# Nanobody edits against a DUF2325 protein

The target was a DUF2325 domain-containing protein from Bacillota.

Target sequence: MSVVIIGGHDRMVCQYKQICRQHKCKVKVFTQMPSAFNKKIGTPDLVVLFTNTVSHKMVKCAVAEAKNKKIEIVRSHTSSQAALKEILEEKRR

Starting nanobody, numbered sequentially along the chain: EVQLVESGGGLVKPGGSLRLSCAASGFTISDHRMFWFRQAPGKEREFVSAIRRGGSTNYADSVKGRFTISRDNAKNSLYLQMNSLRAEDTAVYYCVTFVREDLIRHMYWGQGTLVTVSS

Co-folded model of the target and the binder:
Amino acid sequence: MSVVIIGGHDRMVCQYKQICRQHKCKVKVFTQMPSAFNKKIGTPDLVVLFTNTVSHKMVKCAVAEAKNKKIEIVRSHTSSQAALKEILEEKRR
Amino acid sequence: EVQLVESGGGLVKPGGSLRLSCAASGFTISDHRMFWFRQAPGKEREFVSAIRRGGSTNYADSVKGRFTISRDNAKNSLYLQMNSLRAEDTAVYYCVTFVREDLIRHMYWGQGTLVTVSS
């Protein structure tokens, strides 16, 4: 399963990657909205959007891009390890 | 609008008991997997317990046998009965769920309720 994470804290990137690896997921992490997002996102199986660390404009852009590509997206106000773990576990069920 | 409002937190002595409540609105609690999470001072948030739509439950190892998750579908409320409380159970406790809207799953957290276990 491939996952794109948008948002979260820079300090947590290694932890996000480790959590995804433990759930057998390939991951790209963008702690801020990158330029040319529609090209860089690709076609992952899941987008995880941590809204507490990105602007409202970026949230709307990310949601619109995921909807246009028919990619499942999960939004969370919290960007903790516990939040990410539960998001991944809910997807796999 | 989806809302989760926790209550029932407070100060309790070690060995004591406390019952937390989470009033849910904007969705039907019986149709969703419901969770309790907690965050101790200076620590990461951690899973405590969950109850599935069918009523099956699971618990973190640290609380098994002491905590019981339940719900009241008529009151649209989630509960956590906490017995044999220890100092390490001191934390802010959060009610959590996912609500699906089309291709978007929204993860909702309540504001939290503080439980302090101290003599």
């Amino acid at each position: 399963m491939s996952v794109v994470i948008i948002g979260g804290h820079d300090r947590m990137v290694c932890q996000y990657k480790q959590i995804c690896r433990q759930h057998k997921c390939k991951v790209k992490v963008f702690t801020q909205m990158p330029s040319a997002f529609n090209k860089k996102i690709g076609t992952p199986d899941l987008v995880v959007l941590f809204t507490n660390t990105v602007s409202h404009k970026m949230v709307k852009c990310a949601v619109a891009e995921a909807k246009n590509k028919k990619i499942e997206i999960v939004r969370s106000h919290t960007s903790s390890q516990a939040a990410l773990k539960e998001i991944l576990e809910e997807k796999r069920r | 609008e989806v809302q989760l409002v926790e209550s029932g937190g407070g100060l309790v002595k070690p060995g004591g008991s406390l019952r937390l409540s989470c009033a849910a609105s904007g969705f039907t609690i019986s149709d969703h997997r419901m969770f309790w999470f907690r965050q101790a001072p200076g620590k990461e948030r951690e899973f405590v317990s969950a109850i599935r739509r069918g009523g099956s439950t699971n618990y973190a190892d640290s609380v098994k046998g002491r905590f019981t998750i339940s719900r009241d579908n008529a009151k649209n409320s989630l509960y956590l009965q906490m017995n044999s409380l220890r100092a390490e159970d001191t934390a802010v406790y959060y009610c959590v769920t996912f609500v699906r809207e089309d291709l978007i799953r929204h993860m909702y957290w309540g504001q939290g309720t503080l439980v302090t276990v101290s003599s």

All structures and outcomes were computed rather than measured, with each edit's effect inferred from a predicted complex.

## R105K

The first variant replaced Arg105, in the binder's CDR3 loop, with lysine. The starting design had no reliable placement on the target, so the arginine's contacts were unknown. The edit boosted predicted affinity, and this variant became the parent.

Lys105 formed salt bridges with target Glu72 and Glu90 and lay against Val74 and Glu90. Its backbone hydrogen-bonded to that of Ile73 and Arg75, pairing CDR3 with a target strand. Since arginine is also positive, the advantage probably came from lysine's slimmer tip.

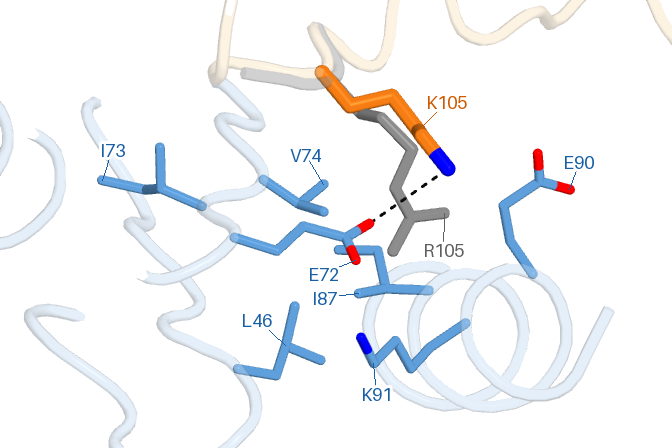
R105K near target Glu72, Val74 and Glu90, with the old side chain in gray, the new one in orange and target residues in blue. These views use one predicted model apiece and draw its polar contacts as dashes; only those that persist from model to model count as bonds in the text.

## K105W

Binder Lys105, which bridged the two target glutamates, was changed to tryptophan. The predicted outcome for binding was a decline. The variant could not be placed with confidence, likely because a bulky, neutral ring could neither form the salt bridges nor fit the same space.

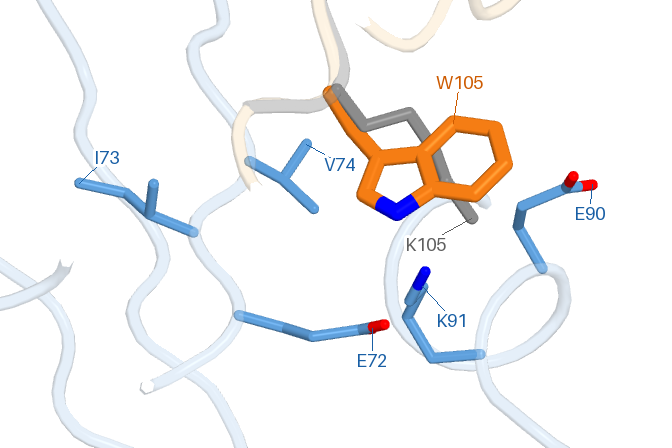
K105W beside target Glu72, Val74 and Glu90.

## M107S

Serine was tried at CDR3 Met107, which made a backbone hydrogen bond with target Arg75 and nestled against Ser76, Ala83, Glu86 and Ile87. Modelled binding dropped sharply, and no dependable complex emerged. Methionine appeared to fill a space between the target's strand and helix that serine was too small to occupy.

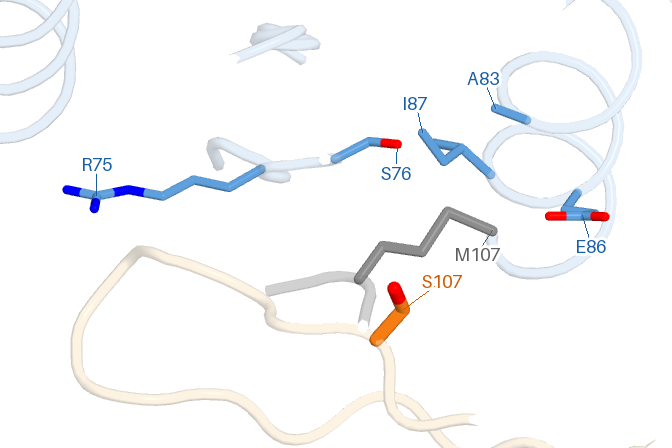
M107S among target Arg75, Ser76, Ala83, Glu86 and Ile87.

## N58R

Asn58, in CDR2, had no consistent contact with the target. With arginine there, the binder was expected to bind about as strongly as the parent, and the edit was not kept. Arg58 did form a salt bridge with target Glu86, so the contacts alone did not explain the lack of gain.

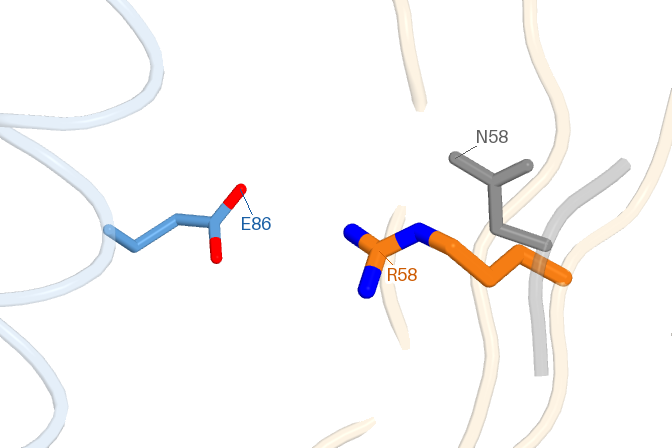
N58R shown with target Glu86.

## F98K

Lysine replaced CDR3 Phe98, whose ring rested on target Val74, Glu86, Ile87 and Glu90. The edit severely compromised predicted affinity and left the binding mode unresolved. Although the nearby glutamates offered partners for a positive charge, the ring's fit against valine and isoleucine seemed to matter more.

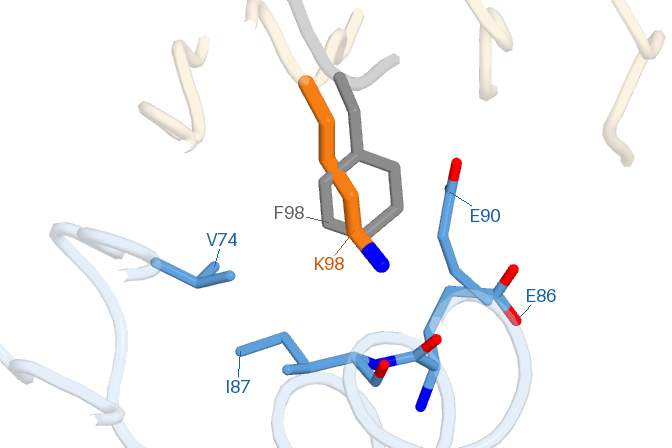
F98K facing target Val74, Glu86, Ile87 and Glu90.

## M107K

Binder Met107, lodged against target Ser76, Ala83, Glu86 and Ile87, was changed to lysine. The result was a steep decline in computed binding, with no credible docking. Lysine has roughly methionine's reach, so length was apparently not enough, and its charge was probably costly to bury beside Ala83 and Ile87.

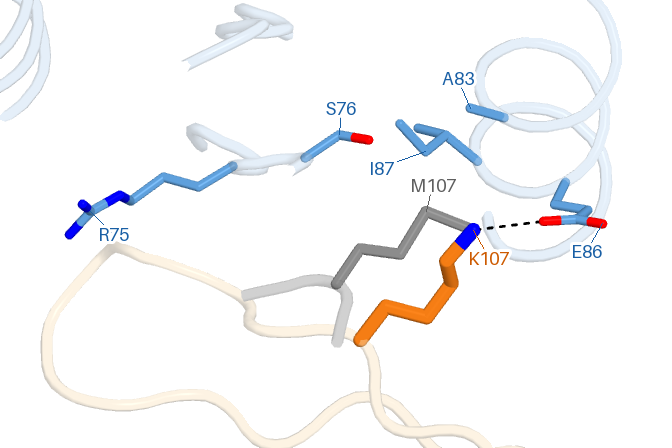
M107K near target Ser76, Ala83, Glu86 and Ile87.

## R100N

Asparagine was tried at CDR3 Arg100, which only grazed target Glu72. Predicted binding dropped, and the binder's position became uncertain. So light a contact did not readily explain the loss, though arginine may have supplied longer-range attraction or supported the loop's shape.

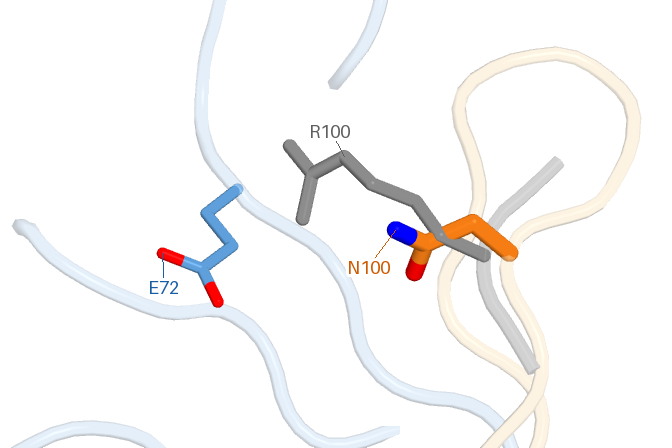
R100N next to target Glu72.

## R52D

Arg52, in CDR2, sat close to another positive side chain, target Arg93. Edited to aspartate there, the binder was expected to bind more strongly, and R52D joined R105K in the parent. Asp52 made no persistent target contact in this variant, which suggested that the gain came from relieving repulsion.

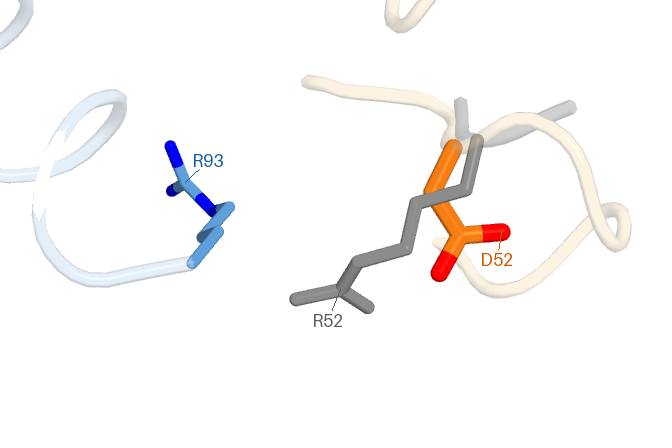
R52D shown with target Arg93.

## F98N

Asparagine took the place of binder Phe98, which covered target Val74, Glu86, Ile87 and Glu90. The edit greatly weakened predicted affinity, and no well-defined interface remained. A short, polar amide was presumably a poor substitute for the ring's broad nonpolar face.

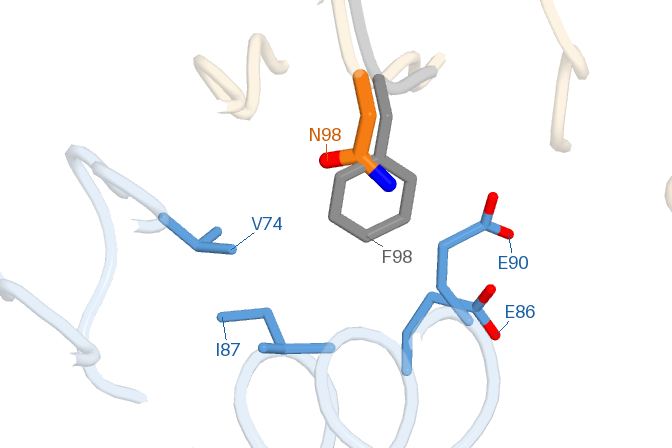
F98N among target Val74, Glu86, Ile87 and Glu90.

## M107S with Asp52 present

Binder Met107 was again changed to serine, now in the parent carrying R52D. The methionine still contacted target Arg75, Ser76, Ala83, Glu86 and Ile87. The modelled outcome was a large decline in binding, without a reliable placement. Better charge matching in CDR2 evidently could not make up for the lost packing.

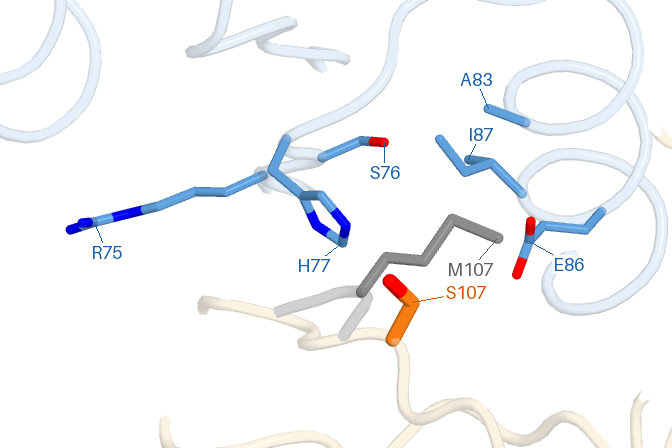
M107S beside target Ser76, His77, Ala83, Glu86 and Ile87.

## R33S

Serine was tried at CDR1 Arg33, which leaned on target Arg93 despite their like charges. Computed binding fell. Ser33 had no lasting contact with the target, while binder Lys105 regained packing against target Glu90. The arginine's contact may have been worth more than its repulsion cost, a possible difference from Arg52, which had merely been near Arg93.

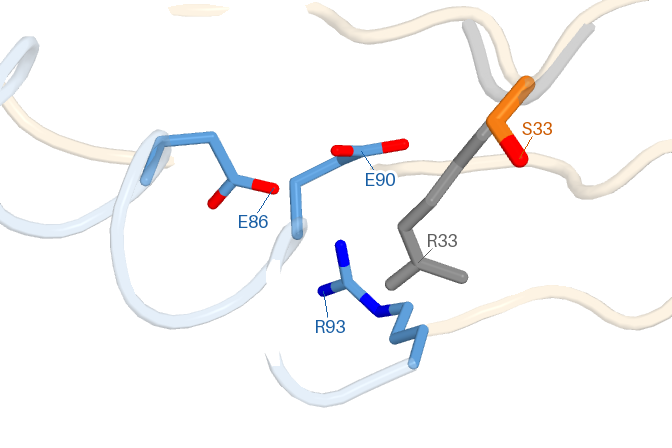
R33S near target Glu86, Glu90 and Arg93.

## F98P

This variant put proline at binder Phe98, the residue spanning target Val74 and the helix bearing Glu86, Ile87 and Glu90. It was predicted to bind far less strongly, and its orientation on the target was unclear. Proline removed the aromatic surface and may also have distorted the base of CDR3.

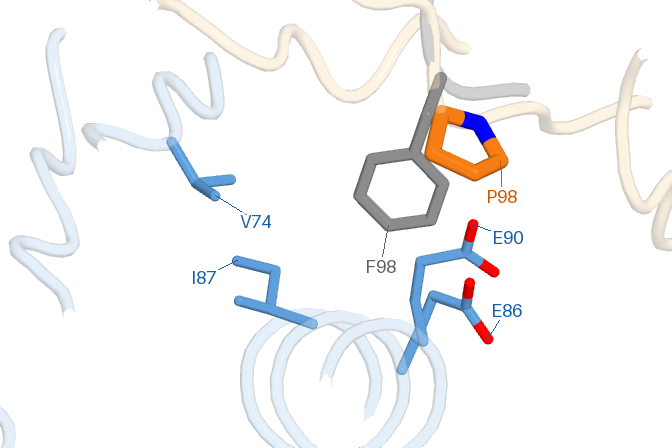
F98P facing target Val74, Glu86, Ile87 and Glu90.

## F98E

Glutamate was substituted for binder Phe98, against the same target valine, isoleucine and glutamates. The edit badly compromised modelled affinity, yielding no trustworthy complex. Besides losing the ring's packing, it probably brought a negative charge too close to target Glu86 and Glu90.

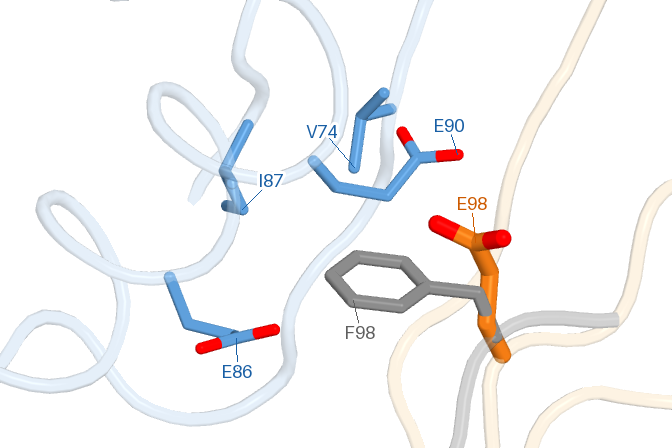
F98E alongside target Val74, Glu86, Ile87 and Glu90.

## K105E

Binder Lys105, salt-bridged to target Glu72 and Glu90 and touching Val74, was changed to glutamate. The predicted outcome was a major decline in binding, with no settled arrangement of the chains. Reversing the charge likely turned attraction into repulsion right where CDR3 paired with the target strand.

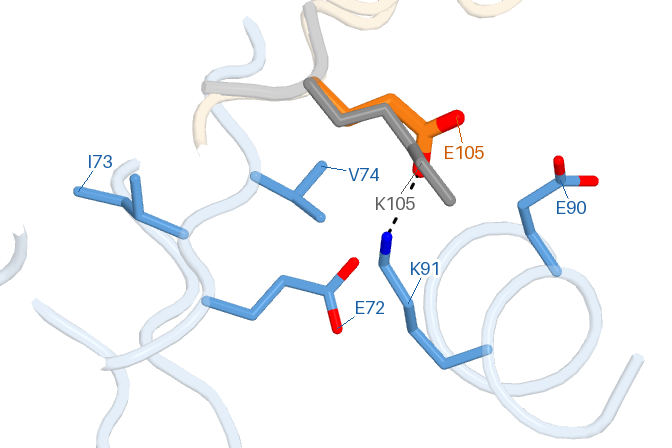
K105E near target Glu72, Val74 and Glu90.

## F98Y

Tyrosine was tried at binder Phe98, adding a hydroxyl to the ring that met target Val74, Glu86, Ile87 and Glu90. Predicted binding dropped steeply, and the variant lacked a convincing placement. Aromatic character alone was therefore insufficient. The site may have had no room for the hydroxyl, or no hydrogen-bond partner for it once buried.

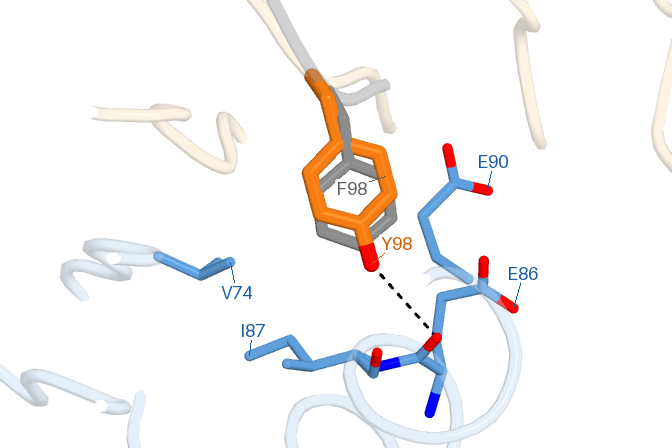
F98Y among target Val74, Glu86, Ile87 and Glu90.

## I104Y

Ile104, in CDR3, lay against target Val63 and Lys67 on a helix and Ile73 and Arg75 on the strand. With tyrosine there, the binder was expected to bind much less strongly. No contacts could be assigned with confidence, but the longer, polar-tipped ring plausibly crowded a space suited to a compact aliphatic group.

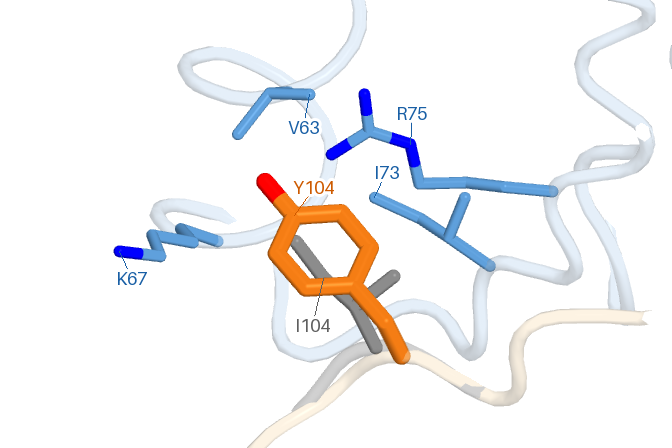
I104Y beside target Val63, Lys67, Ile73 and Arg75.

## F35R

Arginine replaced CDR1 Phe35, which rested against target Glu86. The edit greatly boosted predicted affinity and was carried forward with R105K and R52D.

Arg35 preserved the packing on Glu86 and added salt bridges to both Glu86 and Glu90, although binder Trp109 stopped packing against target Thr78. Unlike Phe98, the old ring had touched no hydrophobic target residue, so a long, positive side chain probably suited its acidic surroundings better.

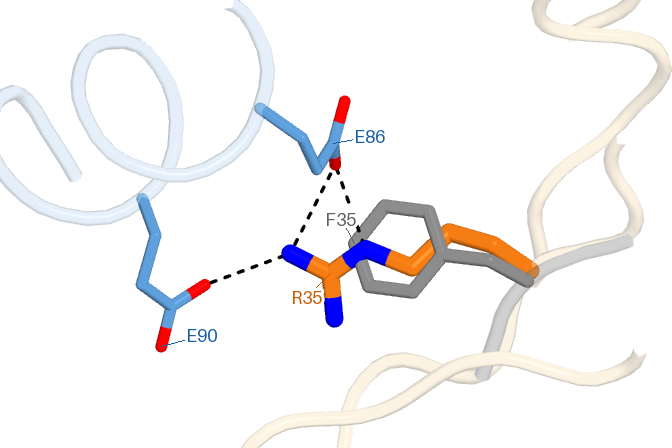
F35R facing target Glu86 and Glu90.

## F98S

In the parent now carrying Arg35, Phe98 was changed to serine. Its ring had still been in contact with target Val74, Glu86, Ile87 and Glu90. The computed outcome was a large decline in binding, and the complex was no longer well defined. Even with Arg35 available to pair with the glutamates, the interface appeared to depend on that ring.

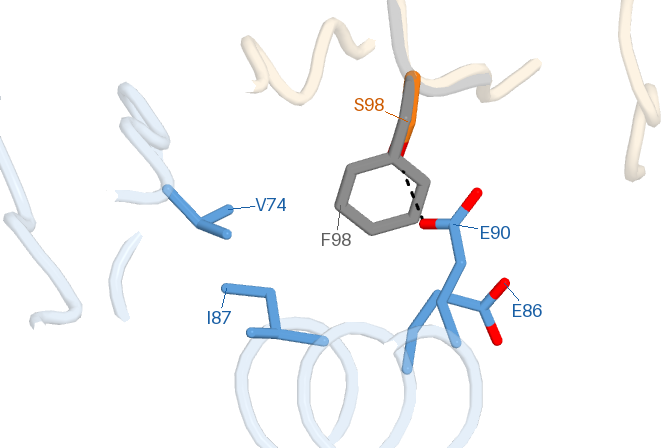
F98S near target Val74, Glu86, Ile87 and Glu90.

## L103F

Phenylalanine was tried at CDR3 Leu103, which touched only target Lys67. Modelled binding rose, and the edit was kept.

Phe103 reached target Val63, Ala66 and Ile73 as well as Lys67. Elsewhere, binder Arg33 gained a salt bridge with target Glu86, binder Asp102 lost its bridge to Lys67, and binder His106 lost its packing against Arg75. Broader coverage of the nonpolar patch likely helped outweigh those losses.

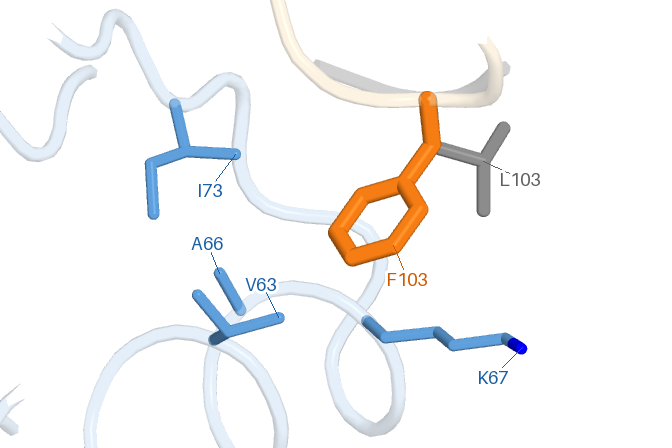
L103F among target Val63, Ala66, Lys67 and Ile73.

## F35R, R52D, L103F and R105K together

The best design combined these four edits. It had a confidently modelled interface and was predicted to bind far better than the starting nanobody.

Final sequence: EVQLVESGGGLVKPGGSLRLSCAASGFTISDHRMRWFRQAPGKEREFVSAIDRGGSTNYADSVKGRFTISRDNAKNSLYLQMNSLRAEDTAVYYCVTFVREDFIKHMYWGQGTLVTVSS

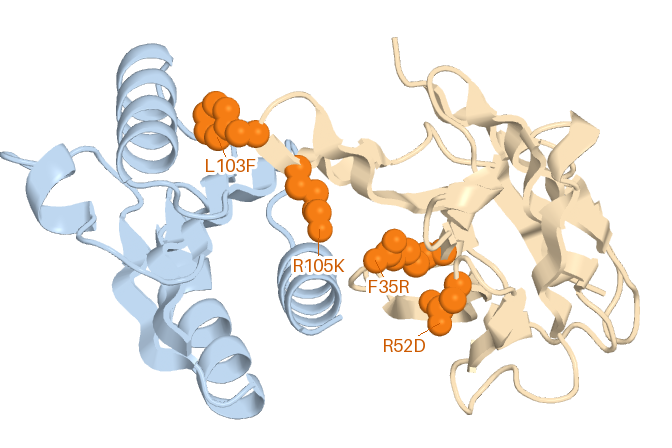
The whole final complex, with the target in pale blue, the binder in pale orange and the side chains changed by F35R, R52D, L103F and R105K as orange spheres.

The predictions favored a CDR3 that paired with the target strand at Ile73 and Arg75 through the backbones of binder residues 105 and 107. Lysine was preferred at 105 over arginine, tryptophan and glutamate. In the final complex it retained its salt bridge to target Glu90, though not the one to Glu72.

Around that pairing, they favored well-fitted nonpolar side chains. Binder Phe98 and Met107 packed between the strand and the helix carrying target Ile87, while Phe103 and Ile104 covered target Val63 and Ile73. A ring helped at 103, but tyrosine hurt at 104. Framework residues Phe37 and Trp109, neither of which was edited, extended the interface to target Ala82 and Glu86 and to Thr78 and Ala83, respectively.

Among charged residues, the predictions favored arginine at binder position 35, facing target Glu86 and Glu90, and aspartate at 52, which formed a salt bridge with target Arg93 in the final complex. They also supported keeping binder Arg33 and Arg100, whereas an extra salt bridge from position 58 brought no clear benefit. The edits to avoid most, by predicted binding, were a negative charge at 105, serine or lysine at 107, tyrosine at 104, and every tested replacement of Phe98, even tyrosine.